Side-chain requirements of a minibinder against ribosomal protein bS6

A lone tryptophan, exposed on a strand of the bacterial small ribosomal subunit protein bS6, marked the site addressed by this 64-residue minibinder. All structures and binding effects described here were predicted by computation, and none was measured.

Target sequence: MANNYETLVLLSPELAEDNRKEILSNLTSIVDREGGTMVETDDWGMRQLAYPVEKQTRGYYVRLVYTAPGALVAELERNIRITDGIYKFMTVKLAA

Starting binder sequence: GEEEELIKMIREAFKNEDNLDAEELVKYAKRAYKLKKKGISPVMEELLREVLIKLFEMGVEVNF

In silico complex, binder last:
Amino acid sequence: MANNYETLVLLSPELAEDNRKEILSNLTSIVDREGGTMVETDDWGMRQLAYPVEKQTRGYYVRLVYTAPGALVAELERNIRITDGIYKFMTVKLAA
Amino acid sequence: GEEEELIKMIREAFKNEDNLDAEELVKYAKRAYKLKKKGISPVMEELLREVLIKLFEMGVEVNF
Repeated sequence: MANNYETLVLLSPELAEDNRKEILSNLTSIVDREGGTMVETDDWGMRQLAYPVEKQTRGYYVRLVYTAPGALVAELERNIRITDGIYKFMTVKLAA
Repeated sequence: GEEEELIKMIREAFKNEDNLDAEELVKYAKRAYKLKKKGISPVMEELLREVLIKLFEMGVEVNF
């Protein structure tokens, strides 16, 4: 049973564009591989942070929009947690 | 309508960021997502981004 999810990730401002693209490509491939469907990769760009995160005052926000079974989200989040360059994430499960 | 009312509420809440309440922001996010099913303006989209970023900064877990 597939649900609608959005995962907001905060990436290091120190990542080069190619490194960011590689990280995001890896995450989207997990969604596809694990039985989900990417809907959108919403690039919000570099933004000033209200409080430092990992000693940085800026960070790069991207919102991943996808459908997935619940088990996929756990796998995606596990991979996010071990990815150098991703500082924080937040997943929102949307109502049907 | 509903979207314009929500825009006003979010803008009013952000006038004093020191008094922002996580429960209130969650309610605004839920309402915005409900409206988003029908389509929302670029203004509402950006405000939703700001609400989500604020919840994210506050460390609030969001489950609808």

In the starting model, the binder's third helix lay across the target's sheet. Its R49, L52 and I53 gathered around the tryptophan, W44, while its F56 sat among target L8, L10, Y61, K88, F89 and M90. Binder Y33, on the second helix, reached target E6, and the binder's tail rested near target V92 and L94. Each step made one or two replacements in the template, the best design up to that point, and was judged against it.

1. Computed for R49->K with L52->R, both on the third helix: essentially unaltered binding, so the template stayed. Both new side chains still lay against target W44. The lysine lost a salt bridge to target D42, while the arginine formed one to target E6, and each sat near a positive target residue (R47 and R63, respectively). These electrostatic changes may have offset one another.

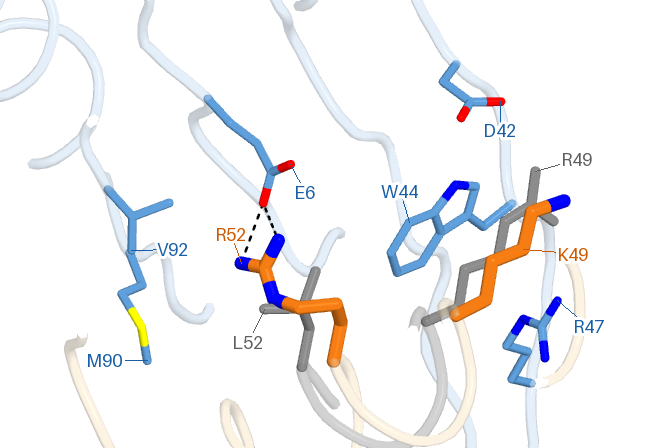
L52->R and R49->K beside target E6, D42, W44 and R47, with old side chains in gray, new ones in orange and target residues in blue. Throughout, dashed lines are the polar contacts of just the one model drawn; a bond that most other predictions lack is treated as absent in the text.

2. R49->Y was a large predicted loss for binding and was discarded. The arginine had paired with target D42 and leaned on W44, whereas the tyrosine variant could not be placed reliably. A rigid ring may fit poorly where a flexible, charged chain had lain.

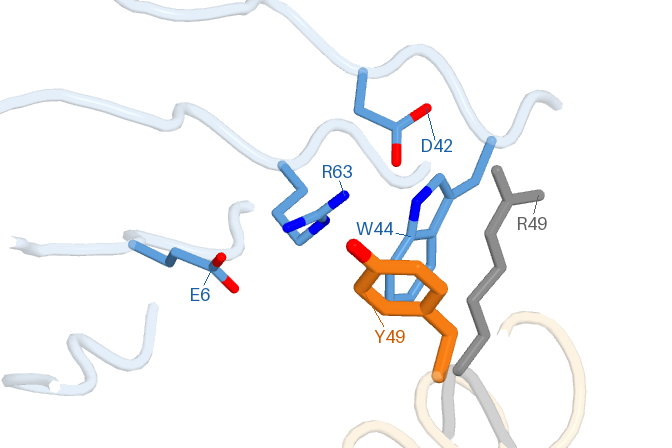
R49->Y, superposed on the template's pose, near target E6, D42, W44 and R63.

3. Introducing E50->P and F56->L into the third helix decreased predicted affinity, and neither was kept. The leucine no longer reached target L10 or Y61, and the backbone hydrogen bond to target K88 disappeared, although binder L55 now met target M90. Binder E50 had only grazed target R47, but proline can distort a helix, so either replacement could have contributed.

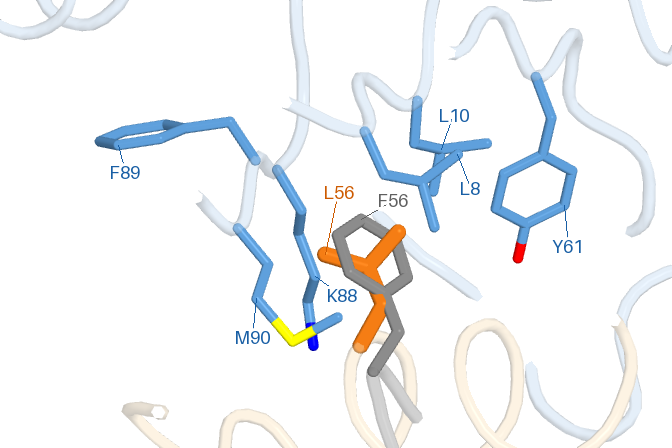
F56->L among target L8, L10, Y61, K88, F89 and M90.

4. For the binder carrying F64->L at its last residue, the modelled association was favored over the template. Leucine preserved the packing against target V92 and L94, and its backbone gained hydrogen bonds to the backbone of target K93 and A95. The smaller side chain probably let the tail settle alongside the target strand. This variant became the template.

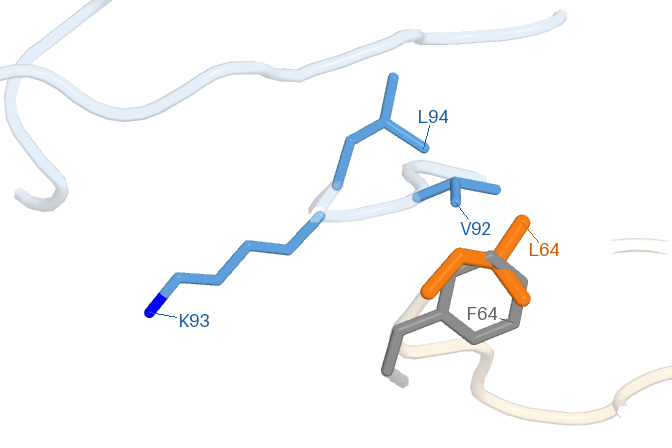
F64->L beside target V92, K93 and L94.

5. Computed for I53->L, in the third helix: weaker binding, so isoleucine was retained. Leucine still touched target W44 and Y61 but lost R47. Binder L52 also left target W44, and binder E57 lost its backbone hydrogen bond to target Y51. Because the two side chains are isomers, the result pointed to shape as the cause.

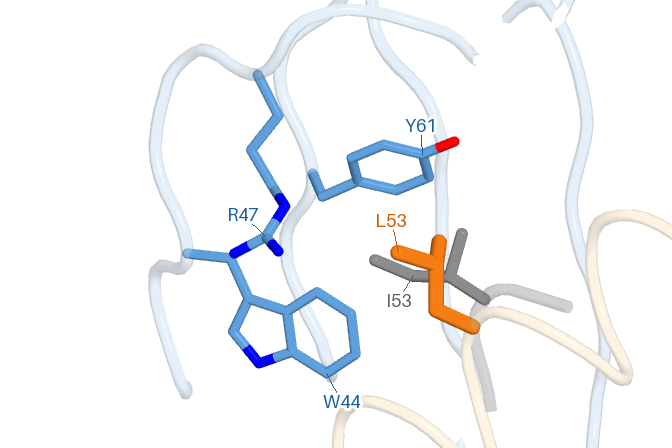
I53->L with target W44, R47 and Y61.

6. E57->K with N63->Y was a large loss for predicted binding and was rejected. Binder E57, on the third helix, had packed against target Y51 and made a backbone hydrogen bond to it, while N63 in the tail merely brushed target K93. No dependable arrangement of the complex emerged, and the two effects could not be separated.

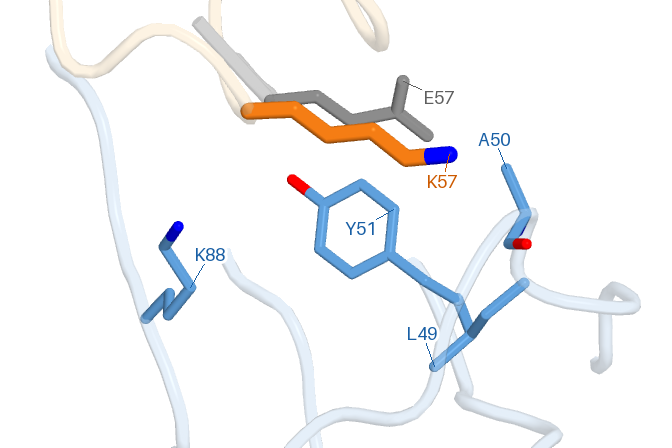
E57->K near target L49, A50, Y51 and K88.

7. Introducing Y33->K into the second helix and N63->D into the tail sharply decreased expected affinity, and the template stood. The tyrosine had hydrogen-bonded to target E6 and lain against E6 and L94. Its removal was a plausible cause, given how little the asparagine touched, but the variant's position on the target was too uncertain to confirm this.

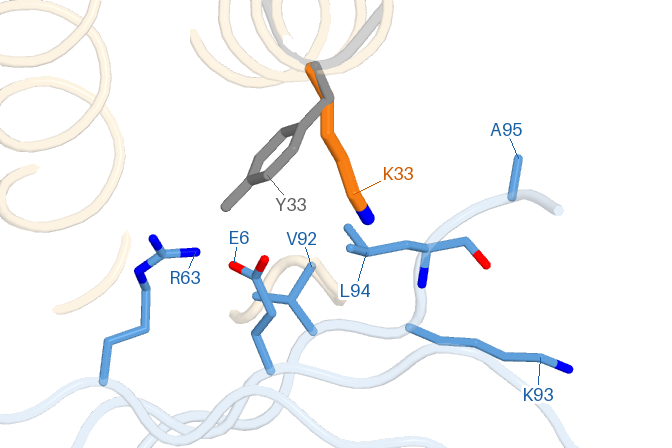
Y33->K, overlaid on the template's pose, near target E6, R63 and L94.

8. For the binder carrying E46->H and L52->N, both on the third helix, the computed association was strongly disfavored, and the pair was dropped. It removed a salt bridge to target R47 and put a polar amide where leucine had covered target W44. Either could have been costly, but there was no trustworthy model of the new contacts.

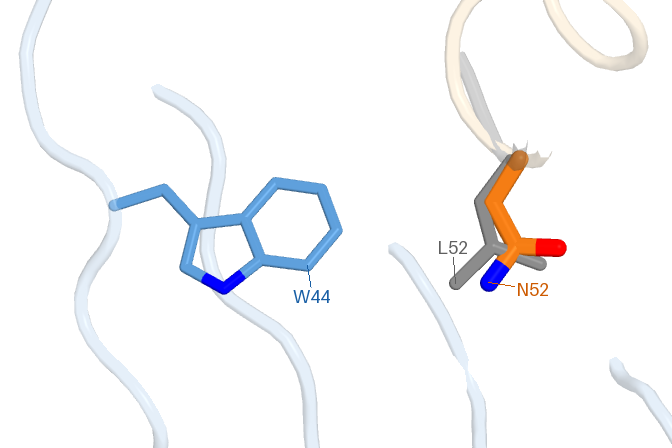
L52->N beside target W44.

9. Computed for I53->V: weaker binding, which left the template in place. Valine kept isoleucine's branching but was a carbon shorter, and like leucine it held target W44 and Y61 while losing R47. The position appeared to need both the reach and the shape of isoleucine.

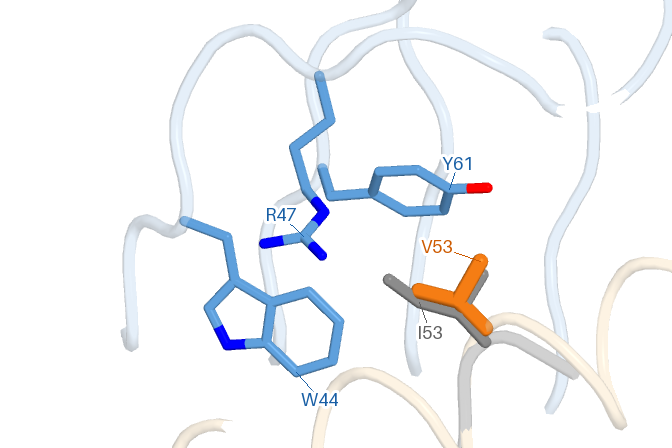
I53->V with target W44, R47 and Y61.

10. Y33->R with R49->K was a predicted loss for binding and was not adopted. The new arginine lacked the tyrosine's hydrogen bond to target E6 and scarcely reached L94. The lysine stayed on target W44 but made no salt bridge to D42. Polar contacts were thus lost on both helices, and neither loss was tested alone.

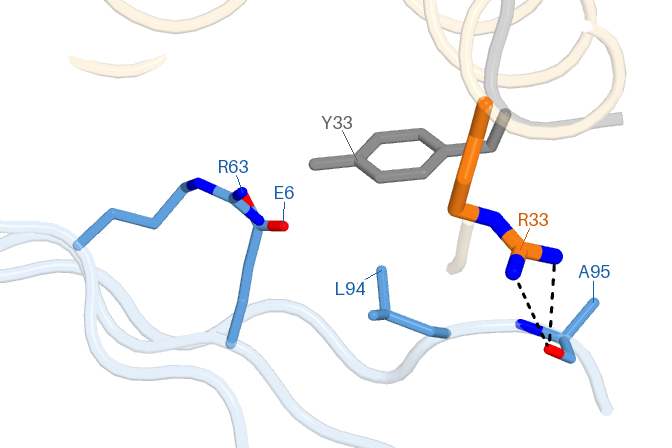
Y33->R near target E6, R63, L94 and A95.

11. Introducing R49->K and V62->A into the binder increased its predicted affinity, and both were carried forward. Lysine again kept target W44 and gave up D42, while alanine, in the tail, only skimmed target V92, against which valine had packed. Binder L64 also lost target L94. In return, binder Y33 gained a hydrogen bond to target R63, and binder E45 was no longer close to the like charge of target D42. These indirect changes may have helped, but the local contacts did not explain the gain.

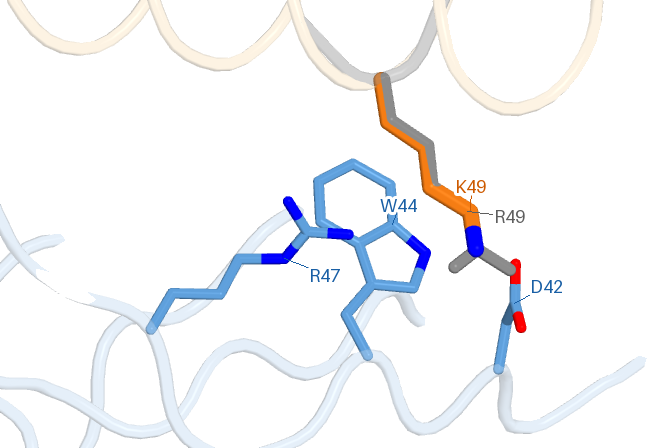
R49->K beside target D42, W44 and R47.

12. For the binder carrying E46->F, the modelled association was strongly disfavored relative to the template, so glutamate remained. The salt bridge to target R47 vanished, the ring found no lasting partner, and binder I53 lost contact with target Y61. This single replacement suggested that an acid facing target R47 was worth more than added hydrophobic surface.

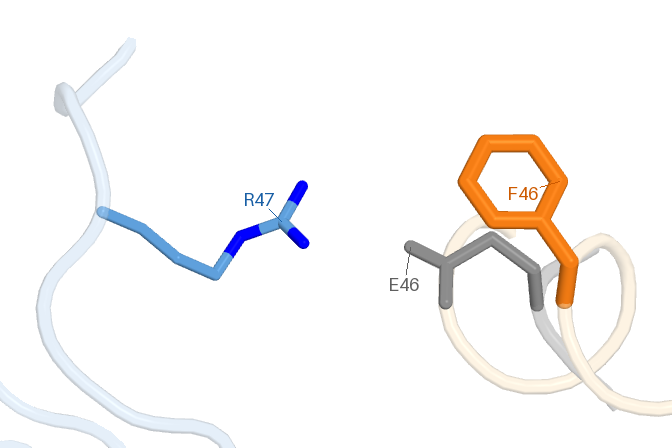
E46->F beside target R47.

13. Computed for E61->K with N63->D, both in the tail: tighter binding, making this the new template. Lysine lay against target M90, where glutamate had made no stable contact, and aspartate engaged target K93 more fully than asparagine had. A lysine's long hydrocarbon stem suits methionine, and an acid suits a neighboring lysine, so both may have contributed. The gain came although binder E50 lost a salt bridge to target R47 and binder Y33 no longer packed against target E6.

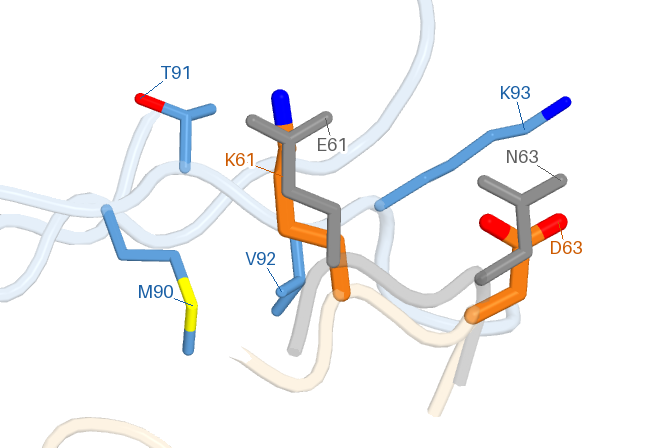
E61->K and N63->D along target M90, T91, V92 and K93.

14. Y33->I with L52->K was roughly binding-neutral in the prediction, and the template was kept. Isoleucine forfeited the tyrosine's contacts with target E6, R63 and L94, and binder K37 lost its hydrogen bond to the backbone of target A96. The lysine still covered target W44 and formed a salt bridge to E6, albeit close to the positive R63. That bridge may have compensated for the missing tyrosine.

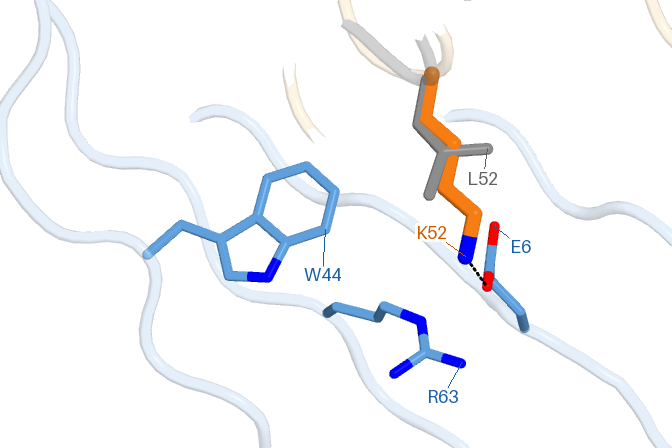
L52->K with target E6, W44 and R63.

15. Introducing K49->T and F56->L greatly decreased computed affinity, and neither was retained. Threonine still touched target W44, but leucine, as in step 3, lost target L10, Y61 and the backbone hydrogen bond to K88. Binder L52 and L55 took over from K61 on target M90, and binder Y33 lost its bond to target R63. The recurring pattern suggested an underfilled hydrophobic patch, although F56->L was never tested alone.

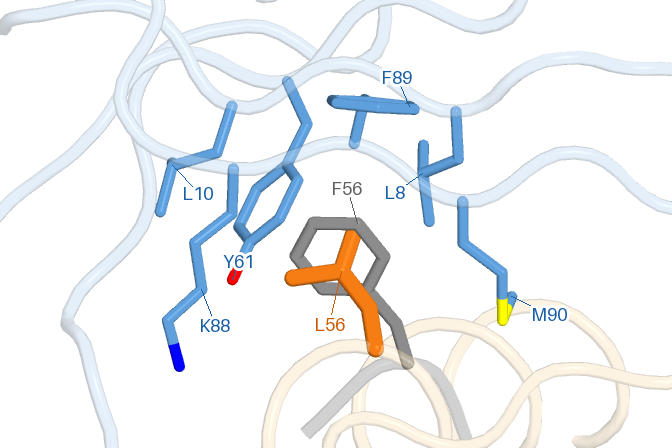
F56->L surrounded by target L8, L10, Y61, K88, F89 and M90.

16. For the binder carrying K8->A, in the first helix, the predicted association was on par with the template, which was retained. Neither side chain made lasting contact with the target. A salt bridge between binder E50 and target R47 reappeared without evident benefit.

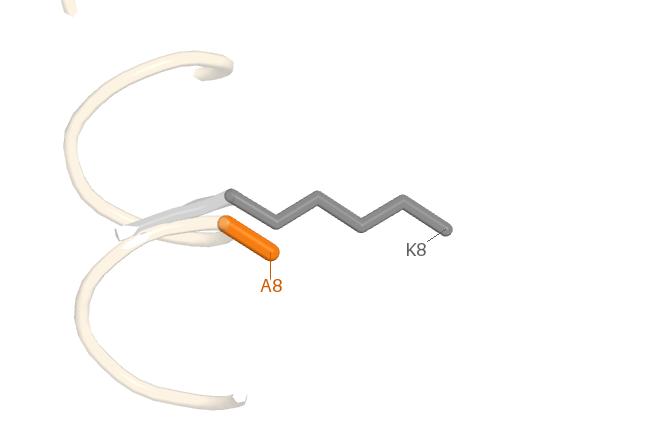
K8->A, with no target residue near enough to be drawn.

17. Computed for G1->S, at the binder's amino terminus: practically unaltered binding. Neither glycine nor serine engaged the target, as suited a position away from the interface, and the replacement was not carried forward.

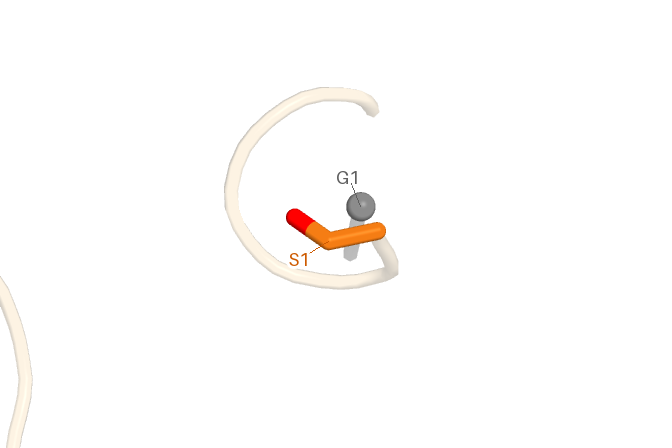
G1->S, with no target residue in the vicinity.

18. E57->P was a large predicted loss for binding and was set aside. Proline still rested on target Y51, but the backbone hydrogen bond to it was gone, as was that between binder F56 and target K88. Binder Y33 and K61 also lost target R63 and M90, respectively. Proline lacks an amide hydrogen and constrains the backbone, so it probably reshaped this part of the third helix.

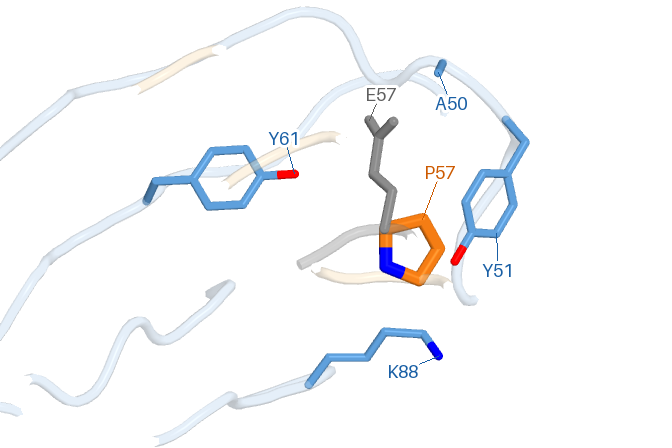
E57->P near target A50, Y51, Y61 and K88.

19. Introducing K49->I and L55->V into the third helix greatly decreased expected affinity, and the template stood. Isoleucine kept contact with target W44, and valine packed against target M90, which leucine had hardly reached, while binder K61 lost that contact. These modest shifts did not account for so large an effect. Both new residues were beta-branched, which may have destabilized the helix.

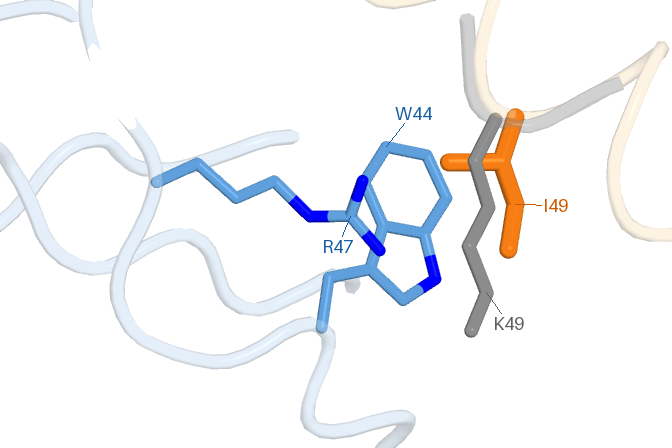
K49->I beside target W44 and R47.

The best design overall was the template from step 13, carrying R49->K, E61->K, V62->A, N63->D and F64->L. Its predicted binding was far better than that of the starting design, and its interface was modelled with confidence.

Final binder sequence: GEEEELIKMIREAFKNEDNLDAEELVKYAKRAYKLKKKGISPVMEELLKEVLIKLFEMGVKADL

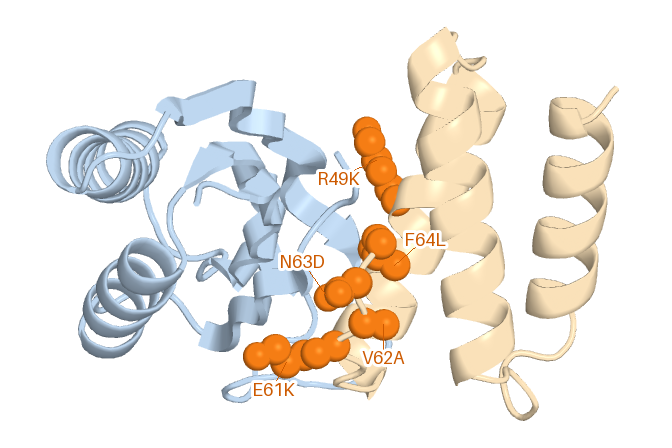
The final complex, with the target in pale blue, the binder in pale orange and side chains that differ from the start as orange spheres.

The predictions favored an interface carried by the binder's third helix: phenylalanine at 56 to span the patch around target L8, L10, Y61 and M90, isoleucine at 53 to reach target W44, R47 and Y61 together, and glutamate at 46 and 57 facing target R47 and Y51, respectively. Beside target W44, they favored a long, flexible, basic residue at binder position 49 and leucine at 52, where lysine and arginine were tolerated in paired replacements. Target E6 appeared to need a partner, supplied by binder Y33 or possibly by a lysine at 52. In the tail, they favored leucine at 64 with its backbone bonded to the target strand, alongside K61, A62 and D63, each adopted as part of a pair. They disfavored aromatic rings at binder positions 46 and 49, leucine or valine at 53, and proline at 57. On the less certain evidence of paired replacements, they also argued against leucine at 56, beta-branched residues at 49, proline at 50 and a short polar side chain at 52.